Substitutions in an antibody against ribosome-binding factor A

A tryptophan on a loop of ribosome-binding factor A, from Terriglobia, sits between the two chains of the starting antibody Fv, touched by both. The target sequence shown may be just one domain of the protein. All structures and binding effects here come from computation, and none has been measured.

Target: MIVPIAATKLPQINAVITEVVTELSPDVVHIRYDIAHDWSGDLAIFFRVLLSDEAGNSRLQDVTTKLVRRLEERLDFPEMGLFAYYNFRSVSEQAVLQEKSWA

Starting antibody: VH: EVQLLESGGGLVRPGGSLRLSCAASEFPLYSYLLVWVRQAPGKGLEWVSAIIGYNGIAYYADSVKSRFTISRDNSKNTLYLQMNSLRAEDTAVYYCARAAQDRPDILELWGRGTLVTVSS VL: QSVLTQPPSVSAAPGQKVAVSCSGSSSKLAKALLSWYQQLPGTAPKLLIYDNSKRPSGIPDRFSGSKSGTSATLGITGLQTGDEADYYCGTLERDSRANVFGGGTRLTVL

The predicted pose of the binder on its target:
């Protein structure tokens, strides 16, 4: 059976996400992700980060920089065979858009 | 309604400067990859520049590097293209576009365009 | 300039069908996902097809796309005079983050 290295790392990824959300509360409300092939056919992790409205309005650069750094310090995406992509949205923006992958 | 609206086009002499704006309605620019695409009269589409909304990392076509600067102001929900050292070959309609979420390859939303004419 | 090659024009009568080709010279395009854009006269481009063959909401099923290797086709059936437009294929280069467009194909409905 051939299993991508990324599939064996899901428990580690989930544990790190829980840590980072806790550390950045209440600015980071939750993080969802999918592992899938990107447009070039390469395996990738796609993060969807829900921010508090205050974080999105007044602390965006600080919060997004901290979040990305903490994830990448603890998860070696190149070693997992993954490109990483990050997307951000506030609670109010998600309430308007209502995209299930962000819930 | 979700839309993009460009402004700031006009007539300018070679060597001059112009700043284009693109106002986003009903979505936050920081959540998306934003793109400038131009189209010279009677010609096809040409990618110019892109910016990642949340961190401001920018990319440029070789033909405009060092002369054009893409930026955004998240508090005004507005994308900009500063164009310096303009040349006749920069004459085009300039469109702003938004890529689909997670899909920088898909330009799902386009503005109406603004015309830039560089002429003596 | 464009790494994606399209015929400059195609034509067919109302009610007929037409195919617009798009081909690349790079083996990287075999894995890439292609989009198609419609530009009606005097208007901005609009997304018509993504992921080689998927239609956004509001695009009728008489528009279809397919891709095999580095070659792609936009198919249009039941042609209407309102389909007269320029059609562009497009993709994204990973390293430069550049959107790459074909040269465009002008569809005339005679």
């Amino acid at each position: 059976m051939i299993v991508p290295i990324a599939a064996t790392k899901l428990p580690q990824i989930n544990a790190v996400i829980t840590e980072v959300v806790t550390e950045l509360s209440p600015d980071v409300v939750h993080i969802r992700y999918d592992i899938a092939h990107d447009w070039s056919g390469d395996l990738a992790i796609f993060f969807r980060v829900l921010l508090s409205d205050e974080a999105g309005n007044s602390r965006l650069q600080d919060v997004t920089t901290k979040l990305v750094r903490r994830l990448e310090e603890r998860l070696d995406f190149p070693e997992m065979g993954l490109f990483a992509y990050y997307n951000f949205r506030s609670v109010s923006e998600q309430a308007v858009l209502q995209e299930k992958s962000w819930a | 309604e979700v839309q993009l609206l460009e402004s700031g086009g006009g007539l300018v002499r070679p060597g001059g400067s112009l700043r284009l704006s693109c106002a986003a309605s009903e979505f936050p620019l920081y959540s998306y990859l934003l793109v400038w695409v131009r189209q010279a009269p009677g010609k096809g589409l040409e990618w110019v520049s892109a910016i990642i909304g949340y961190n401001g990392i920018a990319y440029y076509a070789d033909s405009v590097k060092s002369r054009f600067t893409i930026s955004r102001d998240n508090s005004k929900n507005t994308l900009y293209l500063q164009m310096n050292s303009l040349r006749a070959e920069d004459t085009a309609v300039y469109y702003c576009a938004r890529a689909a979420q997670d899909r920088p390859d898909i330009l799902e939303l386009w503005g109406r365009g603004t015309l830039v004419t560089v002429s003596s | 300039q464009s790494v994606l090659t399209q015929p400059p024009s195609v034509s067919a009568a109302p009610g007929q069908k037409v195919a617009v080709s798009c081909s690349g010279s790079s083996s990287k395009l075999a894995k890439a996902l292609l989009s198609w854009y419609q530009q009606l006269p005097g208007t901005a481009p609009k997304l018509l097809i993504y992921d080689n063959s998927k239609r956004p909401s509001g695009i009728p099923d008489r528009f279809s796309g397919s891709k095999s290797g580095t070659s792609a086709t936009l198919g249009i059936t039941g042609l209407q005079t309102g389909d007269e437009a320029d059609y562009y294929c497009g993709t994204l280069e990973r390293d430069s983050r550049a959107n790459v467009f074909g040269g465009g194909t002008r569809l005339t409905v005679l």

HC and LC mark the antibody's heavy and light chains, each numbered sequentially rather than by an antibody scheme. Residues without a chain label belong to the target.

The tryptophan is W39, flanked by acidic D38 and D42. The heavy chain also covers a strand running from Y85 to S90 and nearby helical residues, including L60, T64 and E93. Each design is made from, and compared with, the best so far, called the reference. At first this is the starting antibody.

Problem 1. HC P28 in CDR-H1 rests on E93, and LC K31 in CDR-L1 only grazes W39, S40 and G41. What does HC P28->T/LC K31->R do?

Solution. Computed binding is about the same, so the reference stays. LC R31 hydrogen-bonds to the G41 backbone and forms a salt bridge with D42. However, HC T28 makes no lasting contact, and HC Y30 loses its hold on S90 and E93. Gains and losses may cancel.

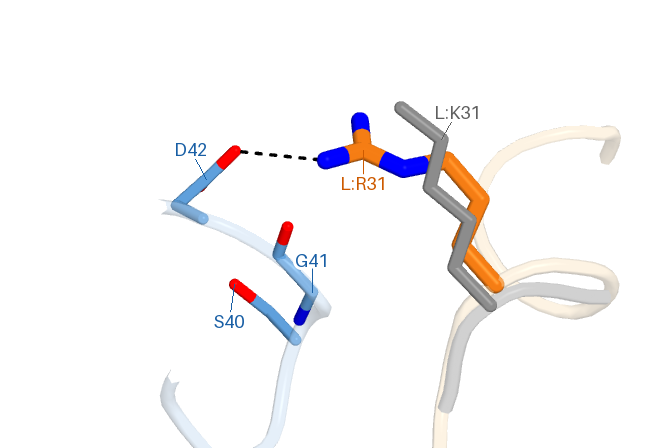
LC K31->R near S40, G41 and D42, with the old side chain gray, the new one orange and target residues blue. The close-ups each come from a single predicted structure, whose polar contacts are dashed; the text counts only contacts that most of the models share.

Problem 2. HC Y54 in CDR-H2 lies against T64, Y86 and F88, while LC A32 brushes W39. How does HC Y54->L/LC A32->E fare?

Solution. It ranks far lower, with no reliable pose, and is dropped. Leucine may cover the patch less well than a broad ring, or the glutamate may be repelled by the acids flanking W39.

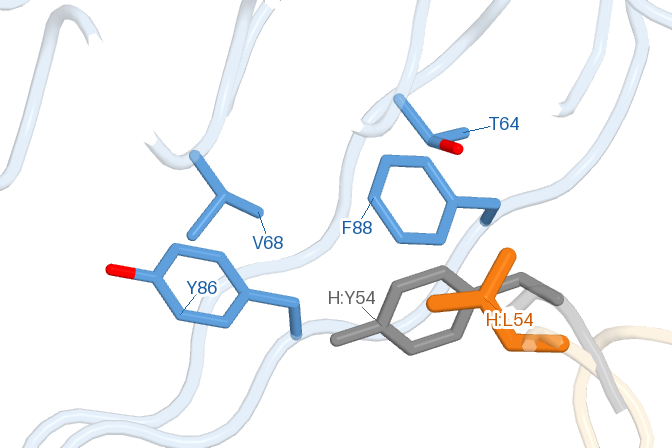
HC Y54->L with T64, V68, Y86 and F88.

Problem 3. HC D102 in CDR-H3 touches F46 and hydrogen-bonds to N87. In CDR-L3, LC L92 contacts W39, and LC R94 forms salt bridges with D38 and D42, touches F83 and hydrogen-bonds to Y85. What follows from HC D102->H/LC L92->F/LC R94->F?

Solution. Computed binding goes down sharply, and the model cannot place the antibody with confidence. Phenylalanine cannot form salt bridges, a plausible cause, though three rings arriving together could also crowd the site. The reference stands.

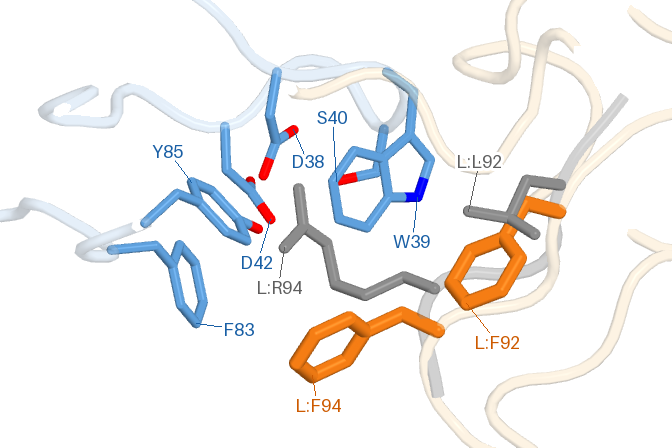
LC R94->F and LC L92->F among D38, W39, D42, F83 and Y85.

Problem 4. HC Q101 in CDR-H3 hydrogen-bonds to N87 and R89, and LC K31 skims the W39 loop. What is expected of HC Q101->E/LC K31->R?

Solution. The design ranks about level and is not kept. LC R31 again reaches G41 and D42. HC E101 pairs with R89 and hydrogen-bonds to W102, but it leaves N87 and sits near E99, whose like charge may offset the gains.

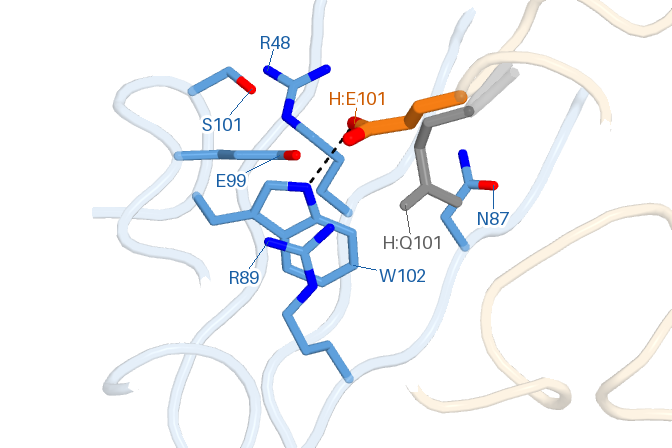
HC Q101->E with N87, R89, E99 and W102.

Problem 5. HC P28 touches E93, HC Q101 bonds to N87 and R89, and LC K31 lies loosely by G41. Where does HC P28->R/HC Q101->D/LC K31->R rank?

Solution. It ranks higher, and all three substitutions enter the reference. HC R28 lies against E93 and hydrogen-bonds to it through its backbone, which lacks the necessary NH in proline. HC D101 pairs with R89 and bonds to W102, still near E99, while LC R31 engages G41 and D42. HC S31 gains a hydrogen bond to E93 and HC D102 a salt bridge with R48, though LC R94 loses its bond to Y85. The added polar contacts probably help, but no one substitution can take the credit.

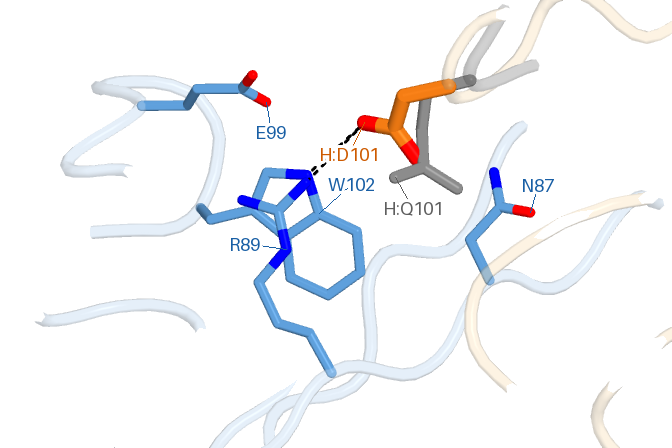
HC Q101->D beside N87, R89, E99 and W102.

Problem 6. HC D105 in CDR-H3 touches W39. LC R94 pairs with D38 and D42 and now lies against W39, F83 and Y85. What does HC D105->L/LC R94->F do?

Solution. It is predicted to diminish binding greatly and is discarded, with no dependable pose. Both designs containing LC F94 behave this way, suggesting that a ring cannot replace the positive charge, although HC L105 may contribute.

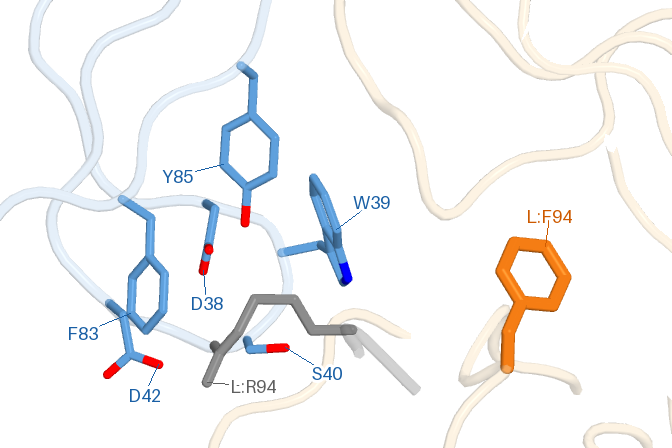
LC R94->F, laid onto the reference pose, with D38, W39, D42, F83 and Y85.

Problem 7. HC D101 engages R89 and W102, HC P104 rests on W39, and LC R94 bridges D38 and D42. How does HC D101->V/HC P104->R/LC R94->Q compare?

Solution. Computed binding goes down, leaving the reference in place. HC V101 only touches N87, and HC R104 contacts W39 and Y85. LC Q94 hydrogen-bonds to D38 and Y85, and LC R31 slips off G41. The lost salt bridges at HC 101 and LC 94 may outweigh the new contacts.

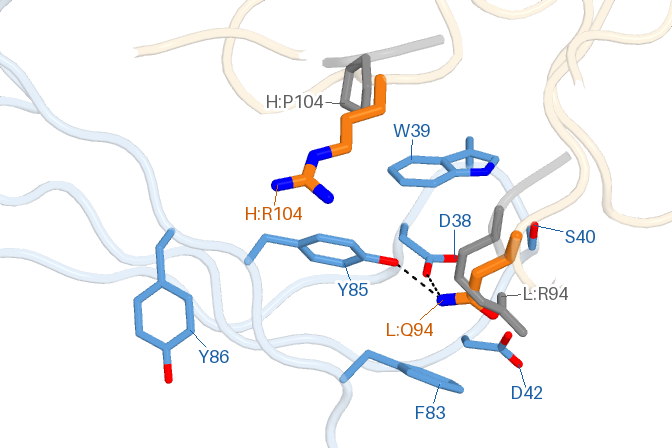
LC R94->Q and HC P104->R around D38, W39, D42 and Y85.

Problem 8. HC Y30 covers G56, L60 and F88 and bonds to the S90 backbone, while HC Y54 covers T64, Y86 and F88. What happens with HC Y30->E/HC Y54->N?

Solution. The design ranks much lower and is set aside, its pose uncertain. Smaller polar side chains probably cannot bury the hydrophobic surface around L60 and F88 as the two rings do.

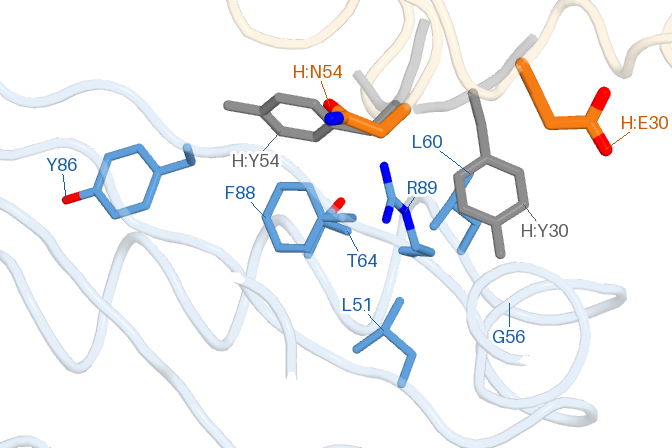
HC Y54->N and HC Y30->E near L60, T64, Y86 and F88.

Problem 9. HC D101 pairs with R89 and bonds to W102, close to E99, and HC D105 touches W39. What does HC D101->Q/HC D105->N do?

Solution. It is predicted to boost binding and becomes the reference. The restored HC Q101 lies against N87 and W102 and hydrogen-bonds to R89 and the F88 backbone. HC N105 stays on W39. HC R28 gains a bond to N57, while HC Y54 leaves Y86 and HC D102 loses its salt bridge with R48. Neutral amides may relieve repulsion from E99 and the acids around W39, though their separate effects are unknown.

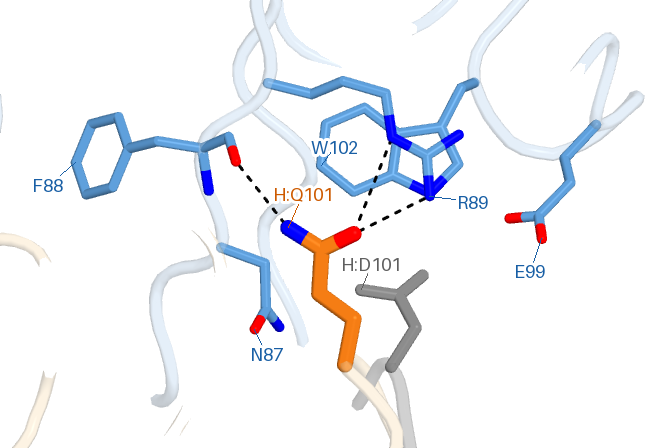
HC D101->Q with N87, F88, R89, E99 and W102.

Problem 10. HC Q101 bonds to F88 and R89. HC P104 and LC L33 both touch W39, the latter adding a backbone-to-backbone hydrogen bond. How does HC Q101->R/HC P104->L/LC L33->I fare?

Solution. It ranks lower and is not adopted. LC I33 preserves the W39 contacts, and HC L104 touches both W39 and Y85. HC R101 pairs with E99 but gives up the hydrogen bonds and brings positive charge close to R89, a likely cost. The bonds from HC R28 to N57 and HC S31 to E93 also disappear.

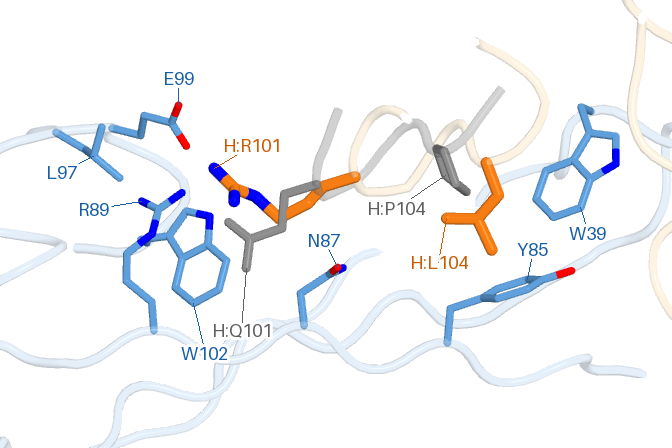
HC Q101->R and HC P104->L with W39, Y85, N87, R89 and E99.

Problem 11. HC R28 bonds to N57 and lies against E93, while LC R97 in CDR-L3 grazes Y85. What is the effect of HC R28->T/LC R97->M?

Solution. Computed binding hardly moves, and the reference remains. HC T28 only brushes E93, and LC M97 has no persistent contact. HC Y54 picks up L60 as LC R94 leaves Y85. Neither replaced arginine appears essential here.

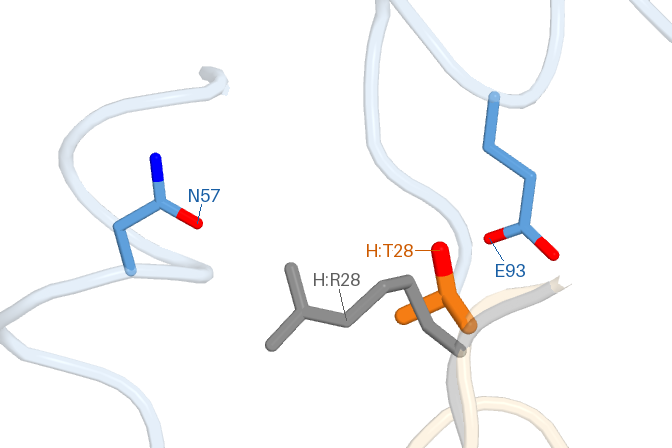
HC R28->T beside N57 and E93.

Problem 12. In CDR-H1, HC S31 hydrogen-bonds to the F88 backbone and E93, and HC Y32 lightly touches L97. What does HC S31->A/HC Y32->R do?

Solution. This pair is predicted to diminish binding and is dropped. HC A31 merely grazes F88 and E93, and HC R32 finds no stable partner. Losing the serine's hydrogen bonds without replacement is a plausible cause, but the tyrosine may matter too.

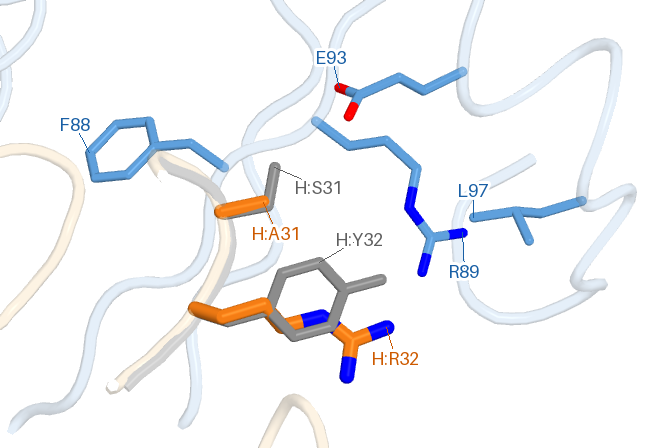
HC S31->A and HC Y32->R near F88, R89, E93 and L97.

Problem 13. HC R28 contacts N57 and E93, LC L92 touches W39 and bonds to it through its backbone, and LC R94 bridges D38 and D42. Where does HC R28->S/LC L92->K/LC R94->I rank?

Solution. It ranks below the reference, which stays. HC S28 only skims E93, and LC K92 keeps both kinds of W39 contact. LC I94 touches W39 alone. Since HC 28 tolerates threonine, the missing salt bridges at LC 94 are the likelier cause, even though HC D102 regains its own with R48.

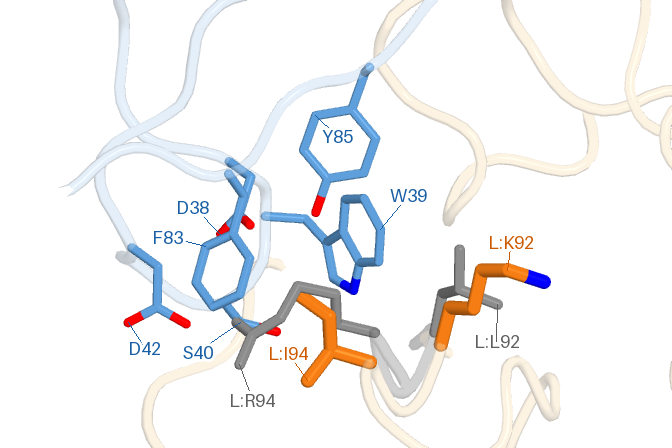
LC R94->I and LC L92->K among D38, W39, D42, F83 and Y85.

Problem 14. HC Y30 covers G56, L60 and F88, HC A58 in CDR-H2 has no lasting target contact, and LC R97 grazes Y85. What comes of HC Y30->F/HC A58->T/LC R97->M?

Solution. Predicted binding is essentially unchanged, so nothing carries forward. HC F30 covers the same residues plus R89, while HC T58 and LC M97 make no steady contact. The hydroxyl at HC 30 seems dispensable when the ring remains.

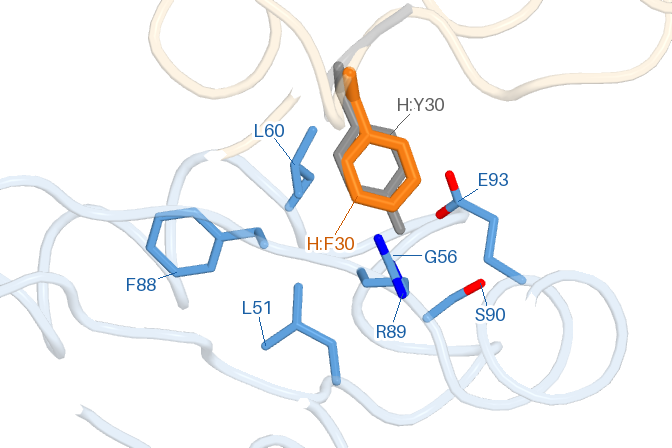
HC Y30->F with G56, L60, F88 and R89.

Problem 15. HC Y30 lies on G56, L60 and F88, and LC R94 pairs with D38 and D42. How does HC Y30->T/LC R94->E compare?

Solution. Computed binding goes down steeply, no trustworthy pose emerges, and the reference holds. Threonine removes the ring, and glutamate would face two acids. Either change could be responsible.

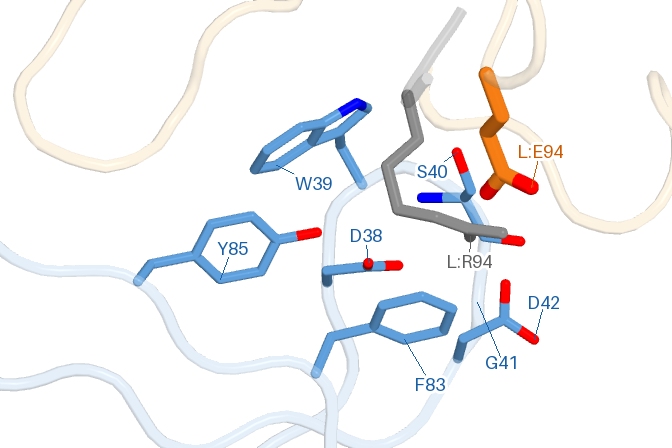
LC R94->E, laid onto the reference pose, with D38, W39, D42 and Y85.

Problem 16. HC R28 contacts N57 and E93, HC Q101 bonds to F88 and R89, and HC N105 touches W39. What does HC R28->P/HC Q101->R/HC N105->D do?

Solution. The design ranks far lower and is discarded. HC P28 scarcely reaches E93, and HC D105 stays on W39. HC R101 pairs with E93 but again sits near R89 without the glutamine's hydrogen bonds. That repulsion, plus the reversal of two substitutions from higher-ranking designs, may explain the large drop.

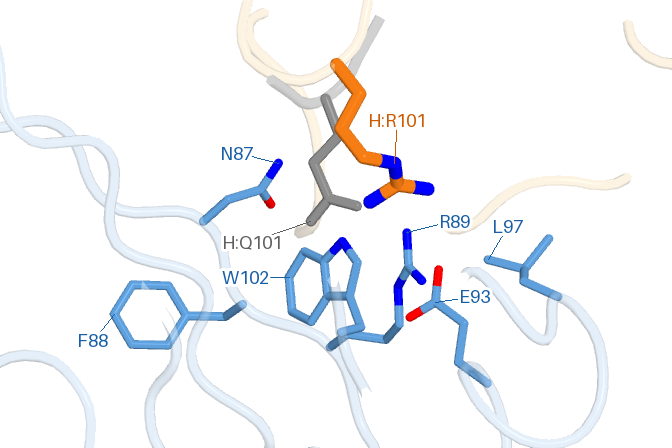
HC Q101->R with N87, F88, R89, E93 and W102.

Problem 17. HC R28 contacts N57 and E93, and HC S31 bonds to the F88 backbone and E93. What is expected of HC R28->K/HC S31->R?

Solution. It ranks about even, and the reference is retained. HC K28 only brushes E93. HC R31 lies against R89 and E93 and forms a salt bridge with the latter, perhaps making up for the lost hydrogen bonds and the like charge of R89.

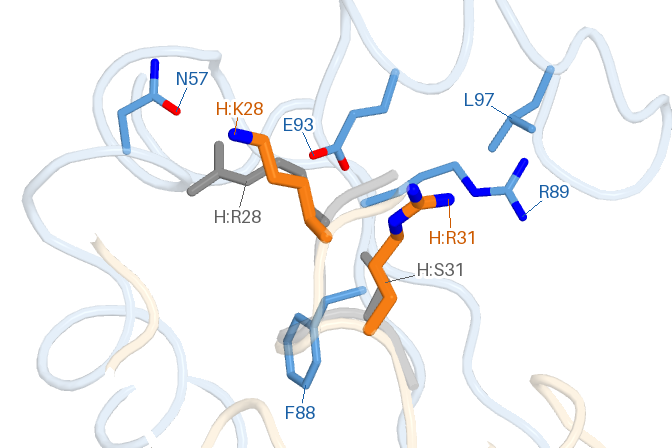
HC S31->R and HC R28->K near N57, F88, R89 and E93.

The best design overall is design 9, which ranks far higher than the start and has a confidently predicted interface. Its net substitutions are HC P28->R/HC D105->N/LC K31->R.

Final antibody: VH: EVQLLESGGGLVRPGGSLRLSCAASEFRLYSYLLVWVRQAPGKGLEWVSAIIGYNGIAYYADSVKSRFTISRDNSKNTLYLQMNSLRAEDTAVYYCARAAQDRPNILELWGRGTLVTVSS VL: QSVLTQPPSVSAAPGQKVAVSCSGSSSKLARALLSWYQQLPGTAPKLLIYDNSKRPSGIPDRFSGSKSGTSATLGITGLQTGDEADYYCGTLERDSRANVFGGGTRLTVL

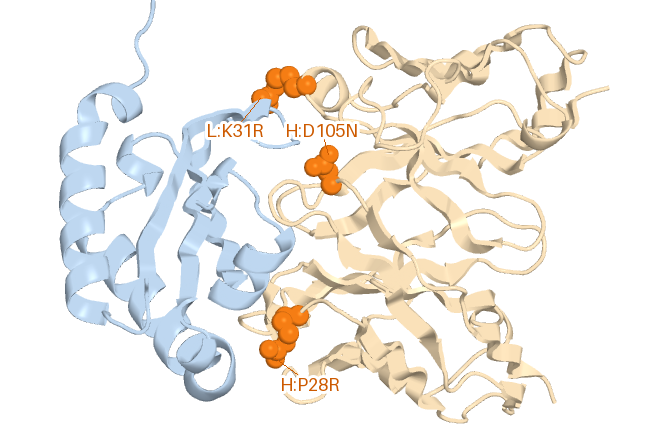
The final complex, with the target pale blue, the antibody pale orange and side chains that differ from the start as orange spheres.

Around W39, the predictions favor close packing from HC P104, HC N105, LC L33 and LC L92, with positive charge for the neighboring acids. LC R94 serves D38 and D42, and every design replacing it ranks lower, although always alongside other substitutions. LC R31 adds a salt bridge to D42 but is never shown to help alone.

Over L60, T64 and F88, they favor aromatic rings: tyrosine or phenylalanine at HC 30 and tyrosine at HC 54. Along N87 to R89 and at E93, they favor polar partners, namely glutamine at HC 101, aspartate at HC 102 and serine at HC 31, where arginine also seems tolerated. HC 28 accepts arginine, threonine or lysine, and HC 58 and LC 97 appear permissive.

The predictions argue against removing the rings at HC 30 and HC 54, putting a neutral or acidic residue at LC 94, and placing arginine at HC 101 beside R89.